The target was a bacterial ThiS family protein.

Target sequence: MSTVAFTDHLRDHAPDEPVEVAGATVAEALSAALAGRDRLRSYVFDEQGRLRRHVAVFVDGKLIADRVALSDPITPASELFVMQALSGG

Starting nanobody, numbered sequentially rather than by an antibody scheme: QVQLQESGGGLVQAGGSLRLSCAASGFTSSDYLDGWYRQAPGKEREFVAWILNSRRTFYADSVKGRFTISRDNAKNTVYLQMNSLKPEDTAVYYCARYILTEEGFFEYWGQGTQVTVSS

The two are predicted to dock like this:
Amino acid sequence: MSTVAFTDHLRDHAPDEPVEVAGATVAEALSAALAGRDRLRSYVFDEQGRLRRHVAVFVDGKLIADRVALSDPITPASELFVMQALSGG
Amino acid sequence: QVQLQESGGGLVQAGGSLRLSCAASGFTSSDYLDGWYRQAPGKEREFVAWILNSRRTFYADSVKGRFTISRDNAKNTVYLQMNSLKPEDTAVYYCARYILTEEGFFEYWGQGTQVTVSS
Repeated sequence: MSTVAFTDHLRDHAPDEPVEVAGATVAEALSAALAGRDRLRSYVFDEQGRLRRHVAVFVDGKLIADRVALSDPITPASELFVMQALSGG
Repeated sequence: QVQLQESGGGLVQAGGSLRLSCAASGFTSSDYLDGWYRQAPGKEREFVAWILNSRRTFYADSVKGRFTISRDNAKNTVYLQMNSLKPEDTAVYYCARYILTEEGFFEYWGQGTQVTVSS
């Protein structure tokens, strides 16, 4: 099982522990991790299902290459990290 | 002009310790992720550690318990304390800063500092 962890910038909507997921691509992993978490999904994806510009996704410490299709491959040992900028006013 | 400048690399015997520094200058964003990566000869650059603005830290499994990342905001400097060093830790160590802006996500890299661990 791969894992997906979210930054504390996603605070009230993200699980404290990494979420264990199955999948062969970033798209599949994020879909599984966000299942049942509609508010968290809205902070990660826009209404058209696109990754928001202020959200970064890493696989094993490397930024993903395909932000559109989220097609970057993952393995059962992969650790995904989702980061969102927190705009302070 | 943004810049990341590593220092503190060198030659050290196995079991020893070394502290790397990364001085950041020219950055205006307050939302960033700082980290250390390393690249051994013939291998891909690999993640070592991250530190968030909240001071939460993340480590690669191979360094957990031996390495500590920290930040001194007054000096705008990120550190990597490396203890119980092994020959397998021999690599060029790179400082990285990831910045989130309204226009996107950007990555910046230092020039690297060599760490050599002898048996």

All structures and binding outcomes described here were computed, not measured.

## Variant 1: p.Thr101Ser

Binder Thr101, in the CDR3 loop, only grazed target His54. With p.Thr101Ser, predicted binding stayed put, so the starting design remained the baseline, meaning the best design so far. Serine grazed the same residue, suggesting that threonine's methyl group contributed little.

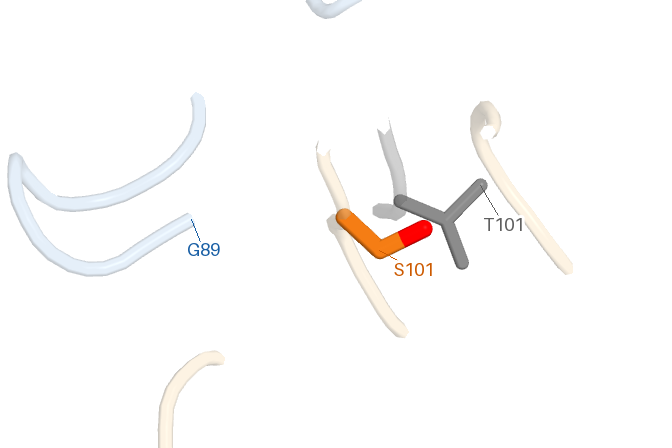
The p.Thr101Ser site, with the old side chain in gray, the new one in orange and target Gly89 in blue. In every panel, a dashed line is a polar contact in that particular model; the description keeps to bonds found in a majority of the models.

## Variant 2: p.Leu100Val/p.Phe105Leu

In CDR3, Leu100 rested against target Met83 and Ala85, and Phe105 against target Ala56, Phe58 and Leu63. After p.Leu100Val/p.Phe105Leu, the complex was predicted to form as readily as before, and neither mutation was kept. Val100 added target His54, while Leu105 lost target Phe58. Either both smaller side chains were tolerated or their effects cancelled.

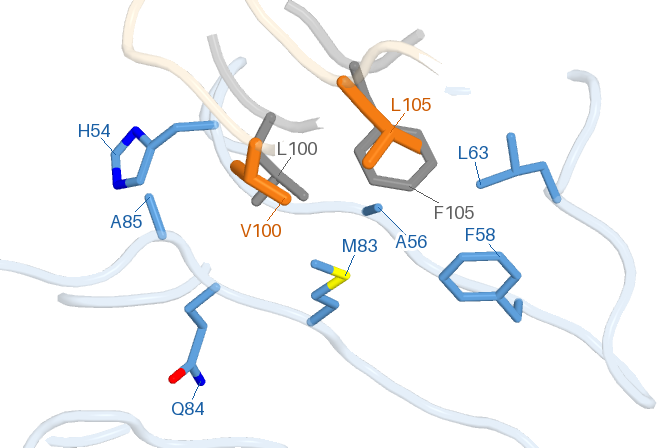
The p.Leu100Val/p.Phe105Leu sites, with target His54, Ala56, Phe58, Leu63, Met83 and Ala85.

## Variant 3: p.Leu33Asp/p.Glu102Asp

Leu33 in CDR1 lay against target Phe58 and Met83, while Glu102 in CDR3 skimmed target Arg53 and His54. In brief, the prediction for p.Leu33Asp/p.Glu102Asp was far worse. The binder could not be placed reliably, leaving no new contacts to read. Burying a charge among hydrophobic residues was a plausible cause, although Asp33 was not tested alone.

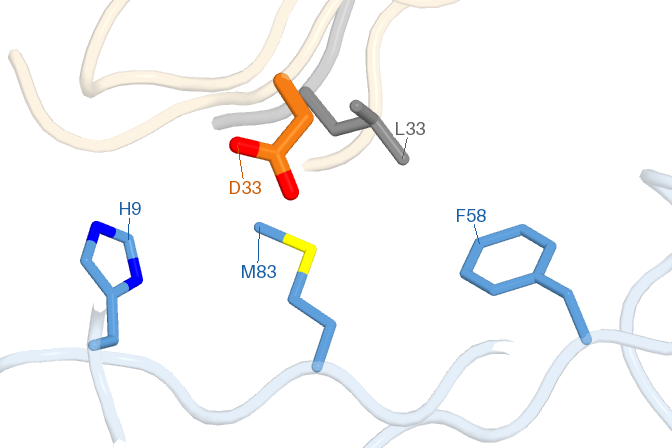
The p.Leu33Asp site, overlaid on the baseline's pose, with target His9, Phe58 and Met83.

## Variant 4: p.Phe105Tyr

This mutation added a hydroxyl to binder Phe105, which sat on target Ala56, Phe58 and Leu63. The binder showed a loss in predicted affinity relative to the baseline. Tyr105 retained only Leu63, and binder Asp31 lost its hydrogen bond to the backbone of target Leu86. The hydrophobic patch probably accommodated a longer, more polar side chain poorly.

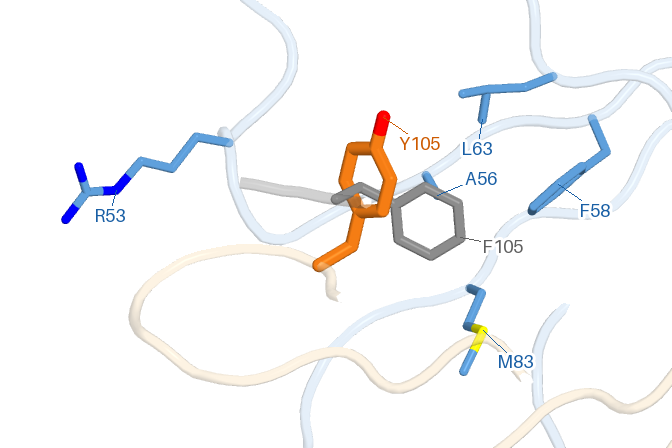
The p.Phe105Tyr site, with target Ala56, Phe58 and Leu63.

## Variant 5: p.Phe105Val

Here valine replaced the same binder ring on target Ala56, Phe58 and Leu63. The computed verdict was improved binding, and this variant became the baseline. Val105 kept Ala56 and Leu63, and binder Leu100 now reached Ala56 too. A compact hydrophobic residue may have let CDR3 settle more snugly.

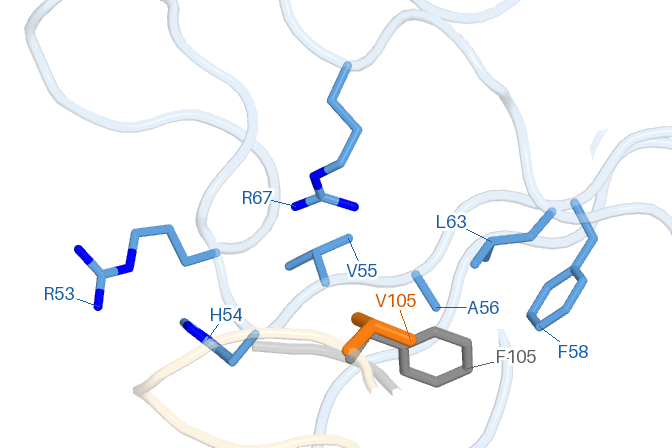
The p.Phe105Val site, with target Ala56, Phe58 and Leu63.

## Variant 6: p.Asp31Val/p.Thr101Arg

Asp31 in CDR1 touched target Ala85 and Leu86, and binder Thr101 brushed target Arg53 and His54. With p.Asp31Val/p.Thr101Arg, predicted binding held level, and the baseline stood. Val31 made no lasting contact, and Arg101 merely grazed His54, so neither original side chain seemed essential.

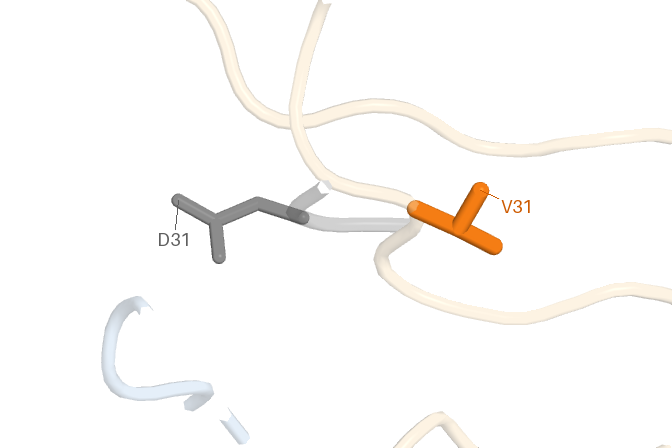
The p.Asp31Val site, with the old binder overlaid on the new pose and no target residue near enough to draw.

## Variant 7: p.Leu100Met/p.Thr101Asn

Binder Leu100 contacted target Ala56, Met83, Gln84 and Ala85, while Thr101 lay at the fringe, by target Arg53 and His54. After p.Leu100Met/p.Thr101Asn, the complex was expected to form more readily, and both mutations entered the baseline. Met100 touched Ala56, Met83 and Ala85, and Asn101 stayed peripheral. Flexible methionine may have fitted this surface better, but neither mutation could be credited separately.

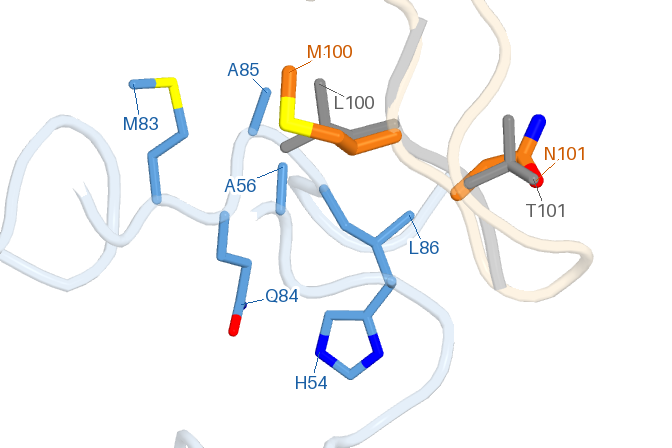
The p.Leu100Met/p.Thr101Asn sites, with target His54, Ala56, Met83, Gln84 and Ala85.

## Variant 8: p.Glu103Lys

Glu103 in CDR3 made a backbone hydrogen bond to target Arg53. After the charge reversal p.Glu103Lys, modelled affinity was on a par with the baseline, which was retained. Lys103 made the same bond, probably because a backbone interaction depends little on the side chain.

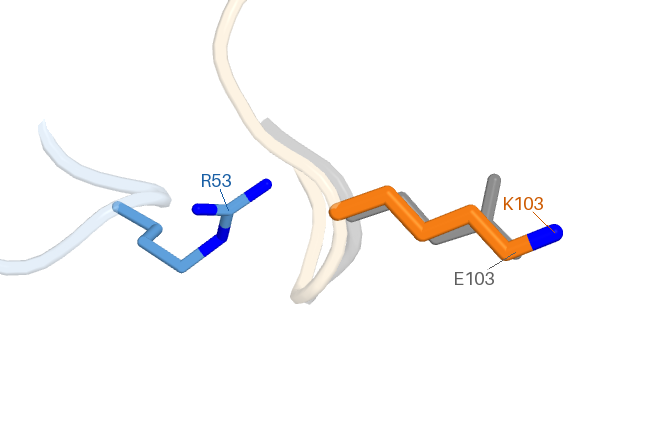
The p.Glu103Lys site, with target Arg53.

## Variant 9: p.Leu33Met/p.Trp50Val

Binder Leu33 touched target Phe58 and Met83, and Trp50 in CDR2 spanned both, along with target Gly61 and Phe81. Put simply, p.Leu33Met/p.Trp50Val was predicted to be much worse. Met33 preserved leucine's contacts, whereas Val50 reached only Phe81. Losing the broad indole ring was the likelier cause, though the pairing left that unproven.

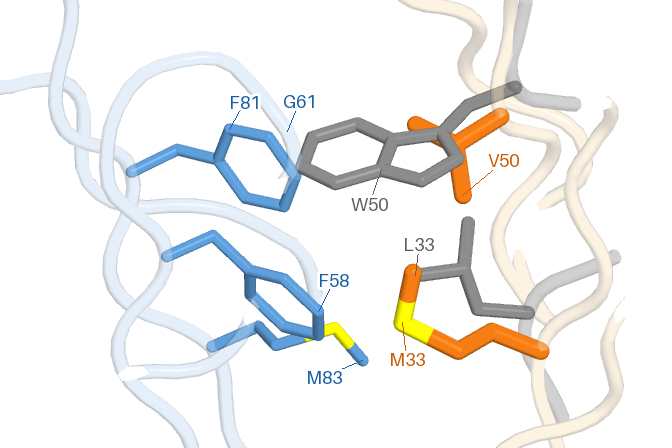
The p.Leu33Met/p.Trp50Val sites, with target Phe58, Gly61, Phe81 and Met83.

## Variant 10: p.Val105Leu

Binder Val105 nestled against target Ala56 and Leu63. After p.Val105Leu, the binder showed a large loss in predicted affinity. Leu105 kept both partners, and new contacts appeared elsewhere, including binder Met100 with target His54, so the contacts did not explain the loss. Leucine had been tolerated alongside Val100 in variant 2, hinting that its effect depended on its neighbours.

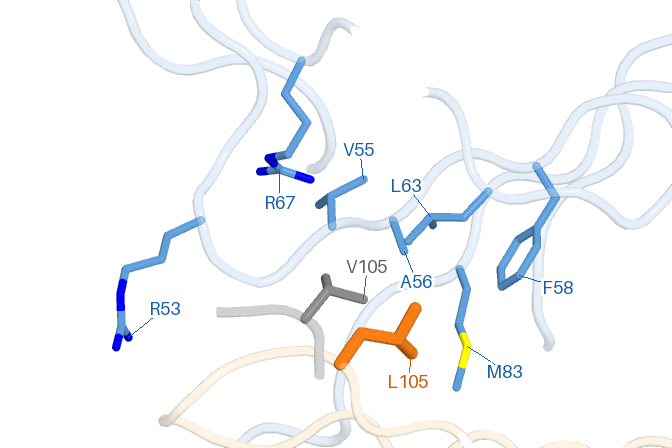
The p.Val105Leu site, with target Ala56, Phe58 and Leu63.

## Variant 11: p.Tyr98Met

Tyr98 in CDR3 leaned on target Phe58 and Leu63. The computed verdict on p.Tyr98Met was reduced binding. Met98 held only Phe58, although binder Arg45 gained a backbone hydrogen bond to target Lys62. A flat ring probably covered this patch better than a slender chain could.

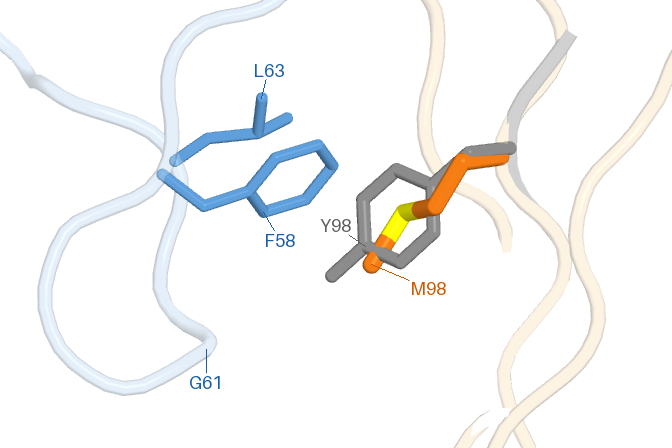
The p.Tyr98Met site, with target Phe58, Gly61 and Leu63.

## Variant 12: p.Phe58Glu

The binder's own Phe58, in CDR2, lay against target Phe81. With p.Phe58Glu, predicted binding went up, and the mutation joined the baseline. Glu58 still touched Phe81. Binder Asn53 and Ser54 gained backbone hydrogen bonds to target Asp8, and Asn53 met target Ala85, while binder Leu33 lost target Phe58. The benefit may have been indirect, arising from a repositioned CDR2.

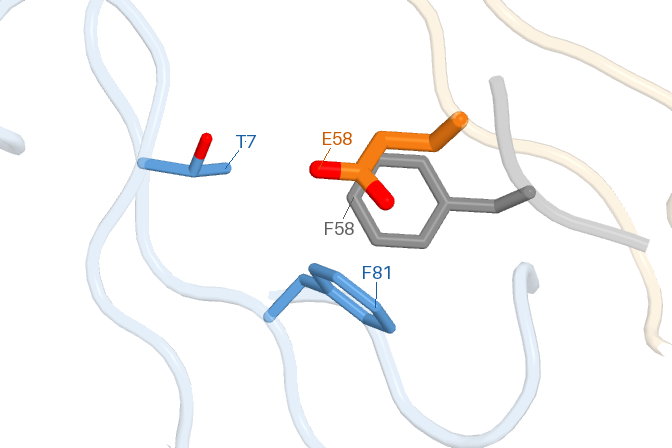
The p.Phe58Glu site, with target Thr7 and Phe81.

## Variant 13: p.Asn101Leu

Binder Asn101 made only glancing contact with target Arg53, His54 and Leu86. After p.Asn101Leu, the complex was predicted to form far less readily. Leu101 still brushed Arg53 and His54, but the newly gained CDR2 contacts vanished. Since threonine, serine and arginine had been tolerated in earlier backgrounds, this position may have needed a polar residue.

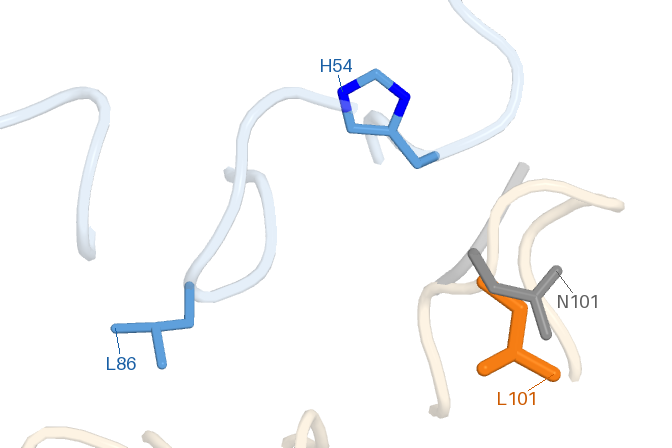
The p.Asn101Leu site, with target His54 and Leu86.

## Variant 14: p.Val105Leu

Leucine again replaced binder Val105 on target Ala56 and Leu63, now with Glu58 in the baseline. In short, the prediction was far worse. Leu105 kept those partners, but binder Asn53 and Ser54 lost their backbone bonds to target Asp8. Extra bulk in CDR3 may have shifted the whole binder.

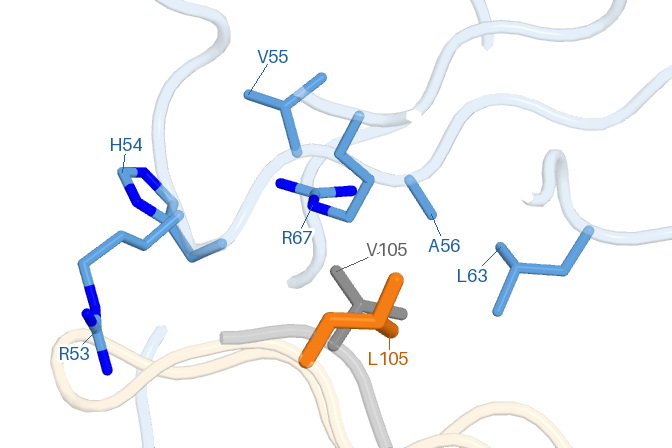
The p.Val105Leu site, with target Val55, Ala56 and Leu63.

## Variant 15: p.Leu52Tyr/p.Gly104Gln

Leu52 in CDR2 contacted target Thr7, Asp8 and Met83, while Gly104 in CDR3 skimmed target Arg53. After p.Leu52Tyr/p.Gly104Gln, modelled affinity fell far below the baseline's. Tyr52 lost Asp8, Gln104 stayed marginal, and binder Trp50, Asn53 and Ser54 all gave up contacts. Tyrosine may have crowded CDR2, or replacing glycine may have strained CDR3.

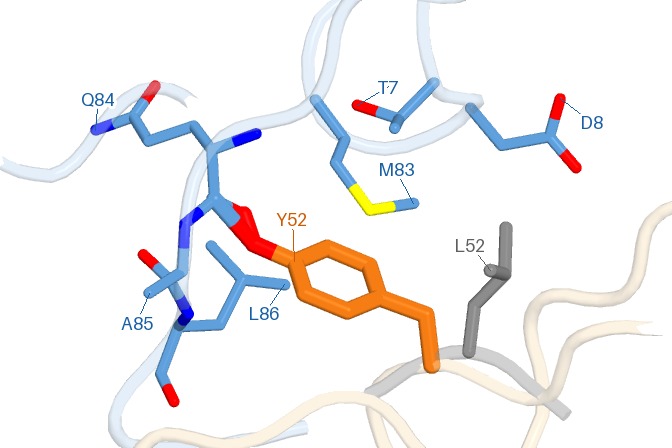
The p.Leu52Tyr site, with target Thr7, Asp8 and Met83.

## Variant 16: p.Ser54Ile/p.Val105Leu

Binder Ser54 made backbone and side-chain hydrogen bonds to target Asp8, and Val105 touched target Ala56 and Leu63. The computed verdict on p.Ser54Ile/p.Val105Leu was greatly reduced binding. Leu105 kept valine's partners, while Ile54, lacking a hydroxyl, had no stable contact. Because p.Val105Leu alone had been very damaging, the cost of losing serine remained unknown.

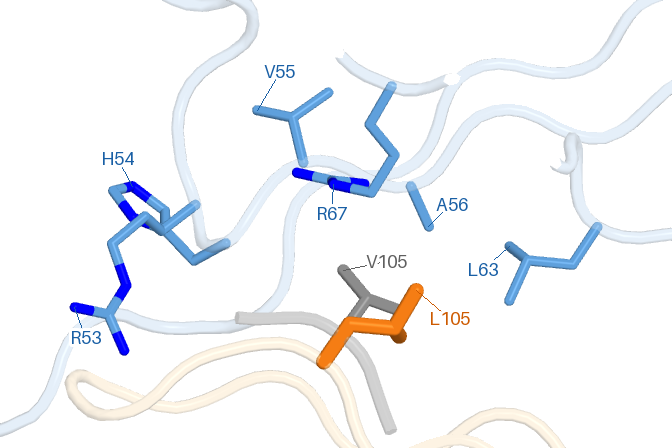
The p.Val105Leu site in this variant, with target Ala56 and Leu63.

## The resulting design

The best design was variant 12, carrying p.Phe58Glu/p.Leu100Met/p.Thr101Asn/p.Phe105Val, and it was predicted to bind far better than the starting nanobody.

Final sequence: QVQLQESGGGLVQAGGSLRLSCAASGFTSSDYLDGWYRQAPGKEREFVAWILNSRRTEYADSVKGRFTISRDNAKNTVYLQMNSLKPEDTAVYYCARYIMNEEGVFEYWGQGTQVTVSS

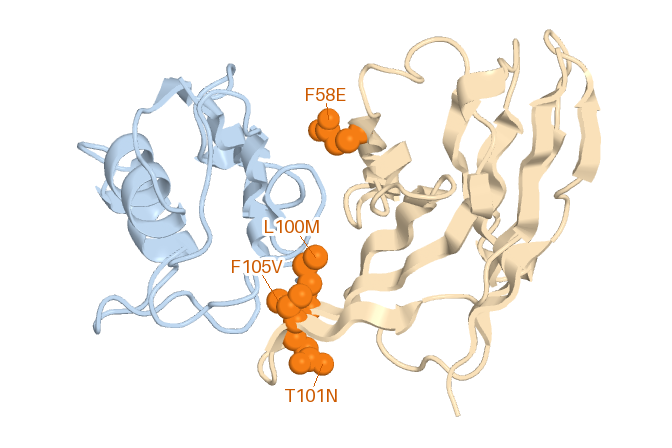
The final complex, with the target in pale blue, the binder in pale orange and the mutated side chains as orange spheres.

The predictions favored hydrophobic coverage of target Ala56, Phe58, Leu63, Phe81, Met83 and Ala85. The binder supplied it with aromatic Trp50 and Tyr98, nonpolar Leu33, Leu52 and Met100, and compact Val105. They also favored glutamate over phenylalanine at binder position 58, accompanied by hydrogen bonds from the small polar Asn53 and Ser54 to target Asp8. Binder framework residues Tyr37 and Phe47 met target Gly61, and Glu44 formed a salt bridge with target Lys62, but these were never varied.

Binder positions 31 and 103 tolerated the changes tried. The predictions argued against tyrosine at 105, leucine there alongside Met100, leucine at 101 and methionine at 98. With less certainty, because the mutations came in pairs, they also argued against a negative charge at 33, a small residue at 50 and added bulk at 52 or 104.